Designing a minibinder for a CYTH domain protein

A site that mixes oily side chains with charged ones poses a chemical problem: a binder must cover the nonpolar surface without cutting charges off from both water and a partner. Here the target is a CYTH domain-containing protein from unclassified Acidobacteriota, and the site spans an N-terminal helix, several strands and nearby loops. Nothing here was measured experimentally; all structures and binding effects are computational predictions.

Target sequence: MLKTGLRRILKRAHGRSNGRNVEIKARARNFEKQMQQAERLAGASARHLEQEDTFFNVPVGRLKLRKFEDGSAELIQYSRHDSPGPTESEYTVLRIQDAERLRQVLAKALGIRAVVRKRRAVYFAGQTRIHLDRVEGLGAFIELEVVLDSDQDIRHGAAVVEDLMLKLEIEKEDLVPAAYVDLLI

Starting binder, 91 residues: DLLELFEKIDYLYKNDGDREELRALIFQLMKEYPQFLAMDEDIGDEGPLPSEAIEEIVSEIMKDPELQREFMESAREFVRRMVYGSSSSSQ

Folding the sequences together gives this model.
Amino acid sequence: MLKTGLRRILKRAHGRSNGRNVEIKARARNFEKQMQQAERLAGASARHLEQEDTFFNVPVGRLKLRKFEDGSAELIQYSRHDSPGPTESEYTVLRIQDAERLRQVLAKALGIRAVVRKRRAVYFAGQTRIHLDRVEGLGAFIELEVVLDSDQDIRHGAAVVEDLMLKLEIEKEDLVPAAYVDLLI
Amino acid sequence: DLLELFEKIDYLYKNDGDREELRALIFQLMKEYPQFLAMDEDIGDEGPLPSEAIEEIVSEIMKDPELQREFMESAREFVRRMVYGSSSSSQ
Repeated sequence: MLKTGLRRILKRAHGRSNGRNVEIKARARNFEKQMQQAERLAGASARHLEQEDTFFNVPVGRLKLRKFEDGSAELIQYSRHDSPGPTESEYTVLRIQDAERLRQVLAKALGIRAVVRKRRAVYFAGQTRIHLDRVEGLGAFIELEVVLDSDQDIRHGAAVVEDLMLKLEIEKEDLVPAAYVDLLI
Repeated sequence: DLLELFEKIDYLYKNDGDREELRALIFQLMKEYPQFLAMDEDIGDEGPLPSEAIEEIVSEIMKDPELQREFMESAREFVRRMVYGSSSSSQ
């Protein structure tokens, strides 16, 4: 839908946009209601994704290959502190054209730690990405990811997260400090 | 209001209006409506972008009349989808 030149610029910007985020993950106690609340905050319908994340065994941080329903893929390296509250994370994302061959290479070299499959609804509210996830084997979750500008720090992001938690009826007791991969048995 | 914002952009673009105002409104659209940045499903899990990345995109658009035309075409389609909905198609 985007024209060729504009698409190229946007892909380059996203590929170079190794973001600093402040984020939380919570169990979605009232998934359908929280989705409606997220839609009102966004003023728009969700973008729906099906994601398959293959996590590999690595000595530092986390490394995953994310495949989407449309066949596109991303190799994502990231680190975060495991904390129930708002926490800063840093991601490096590389877009992948030949995902299955890369998956096979990395599986052979590193081993597969786990595979996480989910259906995700994405909403955007200002500088925040809101995820409503149904995760195979784990249930329903809501994530908030606040994208920081370079002059913003974790305190700014935490304030944004806390305001959205009130608006989305996310309780502190719902917060999950671990990644989905850590929640699998 | 997305429609009002686009109408201002469109007016300035078509009438060779103030270039700095046009630049600021394009930035505003991309910052306030990150859904625009994620219009293509094959781009993956995109947006929002930090302001610095948006400024770089807008600067490239403002330097290149072809990119400006592409932006206007894409923004018009985005407004059509968001306001009237590709949902006339999604009904």

Each step makes its swaps in the best design so far and is judged against it. All swaps are in the binder.

How do L37Y and R81Y change binding to the target? They boost predicted binding. In the binder's long loop, L37 rests against target L10, while Y37 keeps that contact and also reaches target H14. In binder helix 4, Y81 lies against target M1, as the arginine does. The ring at 37 plausibly covers more of the target helix, though neither swap is tested alone. Both carry forward.

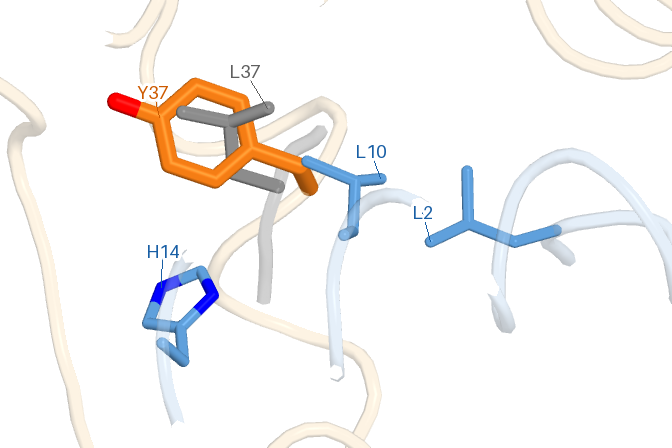
L37Y near target L2, L10 and H14, with the old side chain gray, the new one orange and target residues blue. These views use one predicted model apiece and draw its polar contacts as dashes; the discussion ignores those that don't recur across predictions.

At a best estimate, do F36R and P50T strengthen, weaken or preserve binding? They weaken it greatly, by this estimate. In the binder loop, F36 nestles against target L2 and L6, and P50 against target V147. Arginine and threonine only graze those partners, which suggests that polar groups suit these oily spots poorly. The pair is dropped.

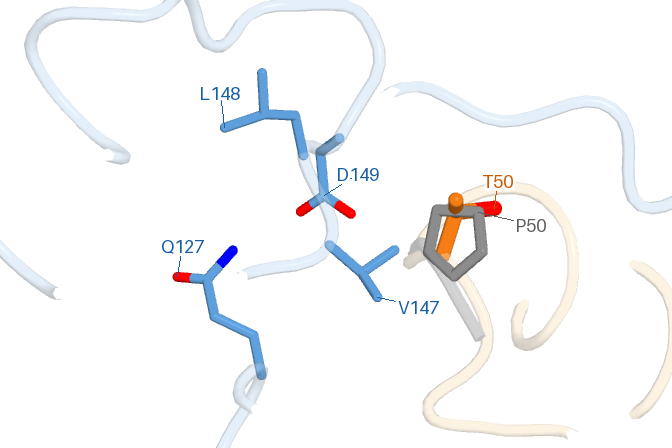
P50T beside target Q127, V147, L148 and D149.

In the computational model, do P34Y, E41Q and F78M tighten or loosen the complex? They loosen the modelled complex. Binder loop residue P34 sits on target F124, whereas Y34 only brushes the target's N-terminal region. In helix 4, M78 loses the phenylalanine's contact with target M1. Binder Q41 removes a like-charge pairing with target D70 and meets target L2, but the lost packing may outweigh that relief. None is kept.

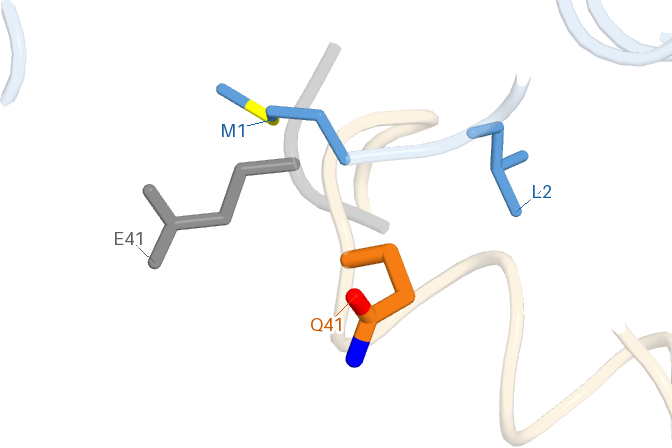
E41Q near target M1 and L2, with the old binder laid onto the new pose.

Do E46S, I57V and S74D reduce how well the binder holds on? No, the predicted hold becomes firmer. Binder loop residue S46 adds a hydrogen bond to the existing contact with target H14. In helix 3, the smaller V57 keeps target I9 and L10 but leaves A13, which binder L49 now covers. In helix 4, D74 retains serine's hydrogen bond to the backbone of target K3 and adds a salt bridge to that lysine. Better polar pairing may explain the gain, and all three carry forward.

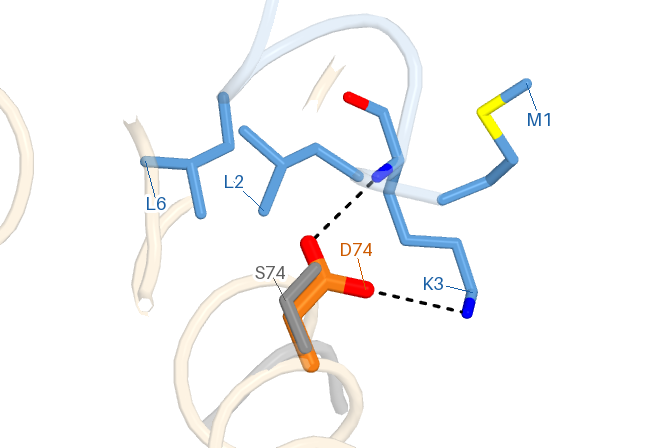
S74D among target M1, L2, K3 and L6.

Are D45L and V57I likely to make the binder stickier? No, it is predicted to be less sticky. Binder loop residue D45 touches target L49 and forms a salt bridge with target R129, and leucine keeps neither interaction. Binder I57 regains target A13 while binder L49 loses it. Either change could be responsible, and both are discarded.

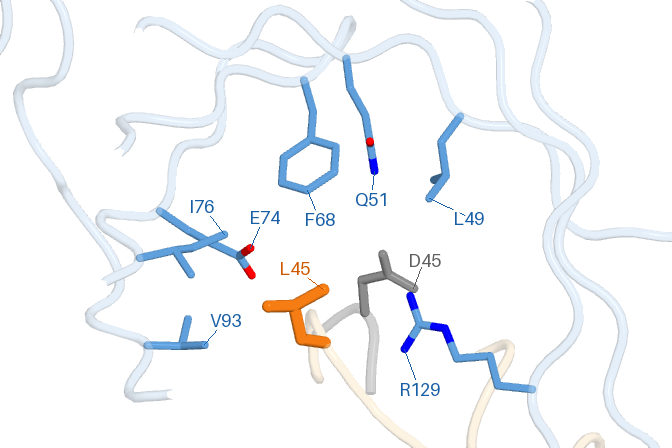
D45L with target L49, Q51, F68, E74, I76, V93 and R129.

What is the predicted consequence of E60L and S88N for target engagement? Probably no change. In binder helix 3, E60 only skims target I9 and R12, while leucine settles against I9, apparently to little advantage. Binder loop position 88 has no lasting target contact with either side chain. The best design so far stays as it is.

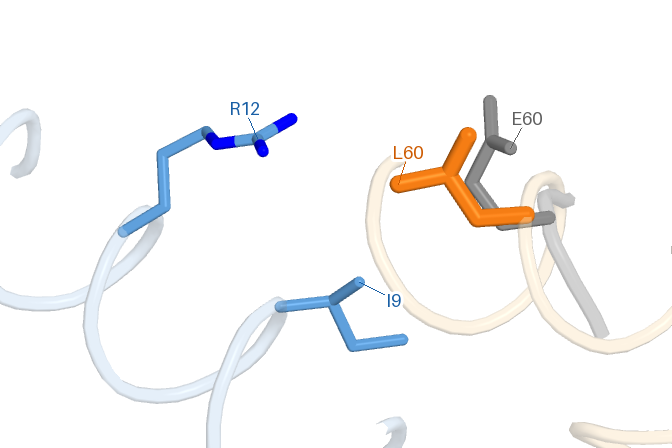
E60L beside target I9 and R12.

Briefly, how do S46N, P50Y and V57F change binding? They sharply erode predicted binding. Binder N46 still touches target H14 but lacks serine's hydrogen bond. Y50 extends beyond target V147 to N18 and G19, and F57 adds target L6 to I9 and L10. Meanwhile, binder F36, I43 and L49 each lose a contact with the target helix, so the new rings may be displacing their neighbours. The swaps are dropped.

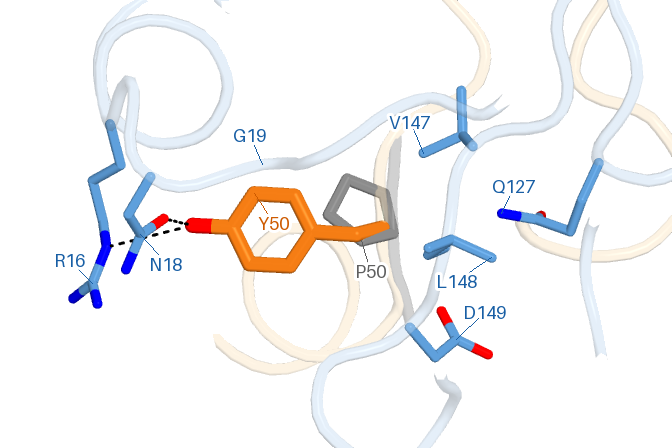
P50Y with target R16, N18, G19, Q127, V147, L148 and D149.

Would you estimate that P34Y, V57Y and E73Q strengthen, weaken or preserve binding? They weaken it severely, by this prediction. Beforehand, binder P34 meets target F124, V57 meets target I9 and L10, and E73 in helix 4 pairs with the charge of target K3. The variant cannot be placed reliably on the target, so crowding by the tyrosines and a lost salt bridge are only possible explanations. None is retained.

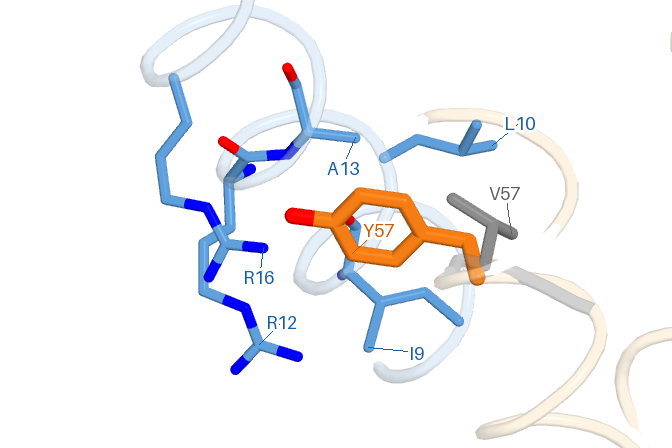
V57Y near target I9, L10, R12, A13 and R16, with the variant laid onto the earlier design's pose.

In the model, do F36Q and L49T tighten or loosen the complex? They loosen the modelled complex greatly. Binder loop residues F36 and L49 lie toward opposite ends of the target helix, the first on L2 and L6, the second on A13 and H14. No trustworthy arrangement emerges for the variant, but more polar side chains presumably cover these surfaces less well. Both swaps are rejected.

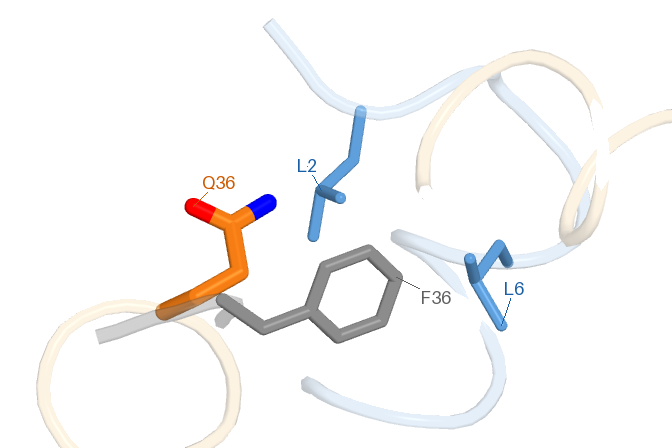
F36Q near target L2 and L6, with the variant laid onto the earlier design's pose.

Do I43Q, P48N and E52D reduce the binder's hold on the target? Yes, the predicted hold is reduced. Binder loop residue I43 lies along target R7, L10 and H14, whereas glutamine finds no stable partner. N48 keeps proline's contacts with target F124 and V147 and hydrogen-bonds to the Q127 backbone. In helix 3, the shorter D52 loses glutamate's hydrogen bonds to target S150. Lost packing and lost reach may both matter, and the set is dropped.

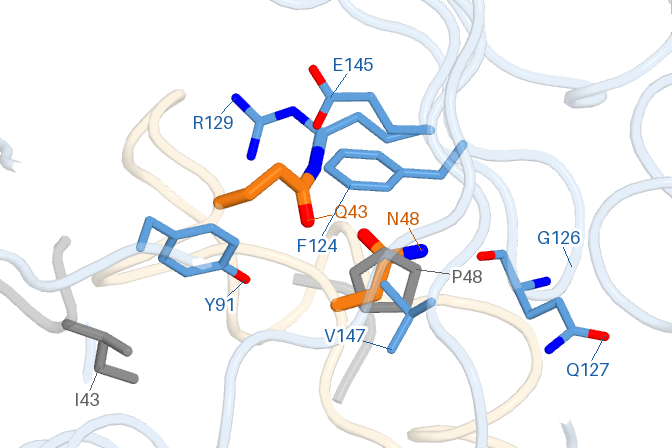
P48N and I43Q with target Y91, F124, G126, Q127, R129, E145 and V147.

Are E41W and D74W likely to make the binder stickier? No, predicted binding is about unchanged. Binder E41 hardly meets target R47, while W41 lies against target L10, K11 and H14. W74 touches target M1 and L2 but gives up aspartate's salt bridge and hydrogen bond to K3. Gains and losses may cancel, and neither swap is adopted.

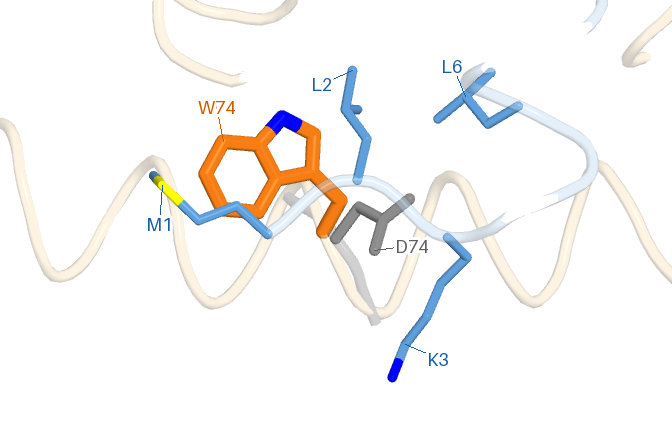
D74W among target M1, L2, K3 and L6.

What do you predict L49Q and E52L do to target engagement? Much weaker engagement is predicted. Binder L49 offers a nonpolar surface to target A13 and H14, and binder E52 hydrogen-bonds to target S150. The swaps reverse the polarity of both positions, which could spoil both interactions, although the variant's placement is too uncertain to show this. Both are discarded.

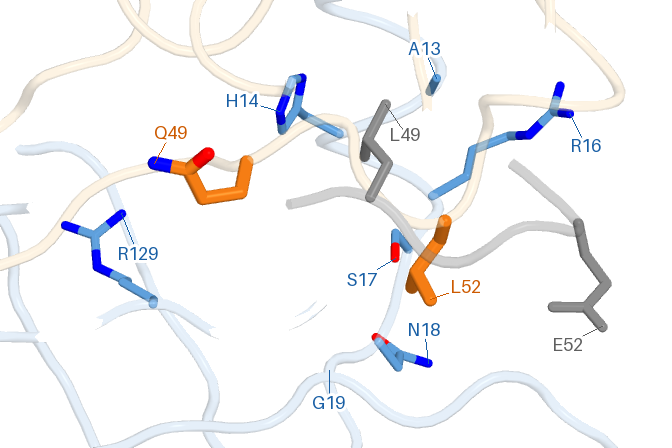
L49Q and E52L with target A13, H14, R16, S17, N18, G19 and R129, the variant laid onto the earlier design's pose.

In short, how do I43Y, E56Y and E60M change binding? They leave predicted binding about as it is. Binder Y43 gives up isoleucine's packing on the target helix and only grazes K11 and R95. In helix 3, Y56 trades a salt bridge with target R16 for packing on R12, A13 and R16 and a hydrogen bond to R12, while M60 firms up the contact with target I9. These gains may offset the loss in the loop. None carries forward.

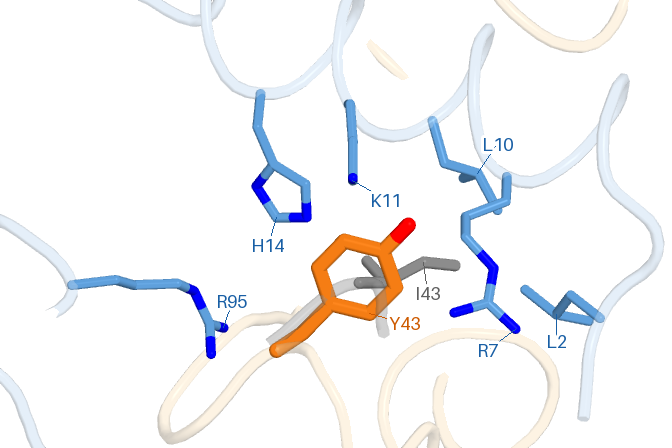
I43Y with target L2, R7, L10, K11, H14 and R95.

What is your best estimate for I43L and D45H: do they strengthen, weaken or preserve binding? They strengthen it, by this computed estimate. Binder L43 stays on target R7 and L10 and meets K11 in place of H14. H45 gives up aspartate's salt bridge to target R129 but bonds to that residue through its own backbone, keeps target L49 and adds F68. A polar ring may suit this partly oily, partly charged spot better than the leucine tried earlier, though its effect is not isolated. Both swaps are kept.

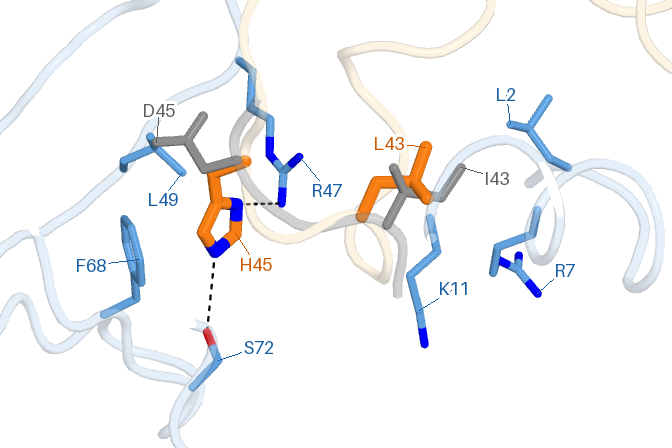
D45H and I43L with target L2, R7, K11, R47, L49, F68 and S72.

Do D42E and M82G tighten or loosen the computed complex? They loosen it in the model. In the binder loop, E42 preserves the salt bridge with target R7 but loses the backbone hydrogen bond that D42 makes to target R95. In helix 4, G82 loses methionine's contact with target A44, and glycine also tends to destabilize helices. Either swap could contribute, and both are dropped.

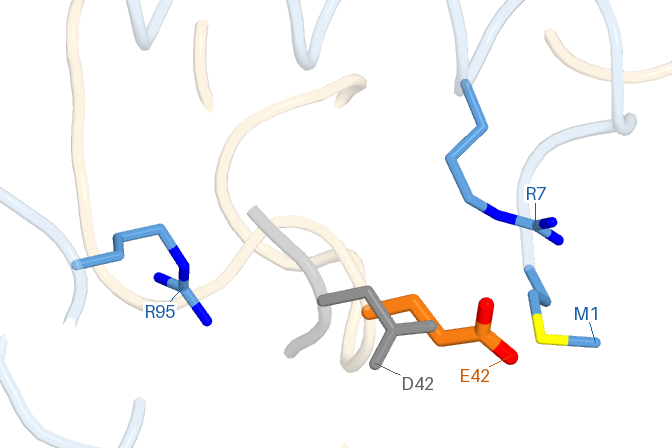
D42E near target M1, R7 and R95.

Do M39E, P50Y and A53I lessen how well the binder holds on? Yes, the predicted hold is greatly reduced. Beforehand, binder M39 leans on target R47, P50 on target V147, and A53 in helix 3 just reaches target A13. The larger side chains at 50 and 53 may not fit, but without a dependable model of the complex the cause stays open. None is kept.

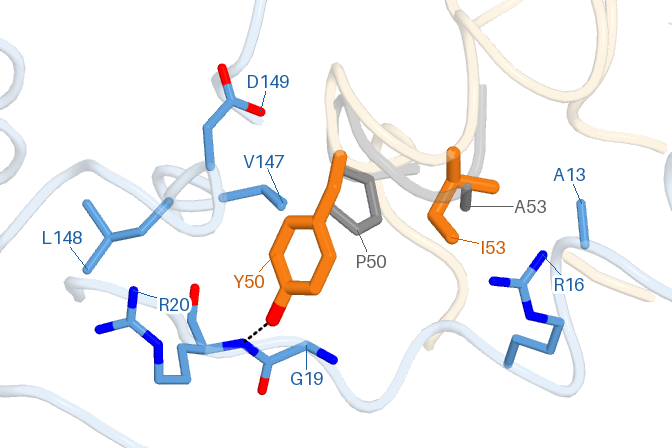
P50Y and A53I with target A13, R16, G19, R20, V147, L148 and D149, the variant laid onto the earlier design's pose.

Are F36Y and I61W likely to make the binder stickier? No, it is expected to be far less sticky. Binder Y36 still meets target L2 and L6, and W61 in helix 3 still meets L6, so the direct contacts do not explain the drop. Elsewhere, contacts with target G5, G126 and Q127 disappear, hinting that extra bulk shifts the binder. Both swaps are rejected.

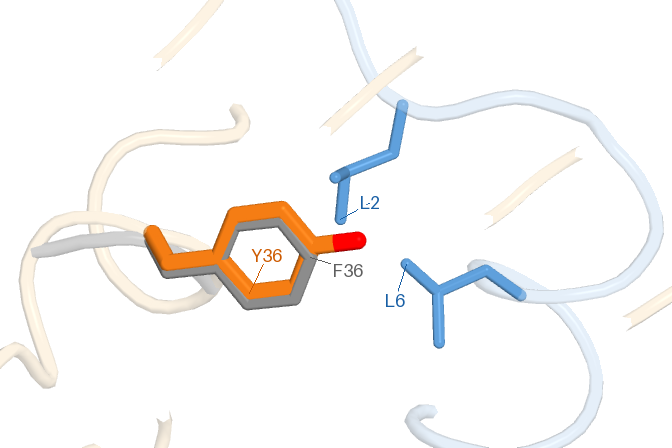
F36Y beside target L2 and L6.

The best design overall carries L37Y, I43L, D45H, E46S, I57V, S74D and R81Y. It is predicted to bind far better than the start, and its interface is modelled with confidence.

Final sequence: DLLELFEKIDYLYKNDGDREELRALIFQLMKEYPQFYAMDEDLGHSGPLPSEAIEEVVSEIMKDPELQREFMEDAREFVRYMVYGSSSSSQ

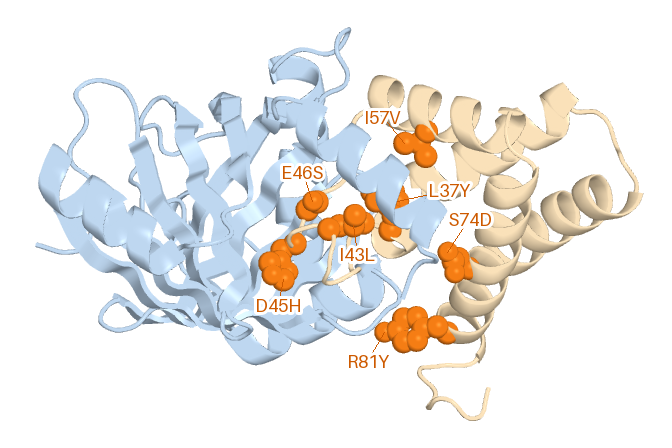
The whole final complex, with the target pale blue, the binder pale orange and side chains that differ from the start as orange spheres.

Along the target's N-terminal helix, the predictions favor closely fitted, largely nonpolar binder side chains: rings at F36 and Y37, and aliphatic groups at L43, L49, V57 and I61. Over target F124 and V147, they favor keeping the binder's prolines at 34, 48 and 50. Histidine at binder position 45 appears to suit target L49 and F68, and a small serine at 46 to suit target H14. Binder Y81 makes no steady contact in the final model, so its value is uncertain.

Around that packing, the predictions favor acidic binder residues with defined partners: D40 and D42 with target R7, E73 and D74 with target K3, and E52 with target S150. They disfavor designs that put polar side chains at binder positions 36 and 49, replace those prolines, or place large rings at 57 and 61, while extra nonpolar contact at 60 brings no evident gain. Since every step combines swaps, these preferences are inferences, but together they favor matching size and polarity to each patch over simply adding bulk.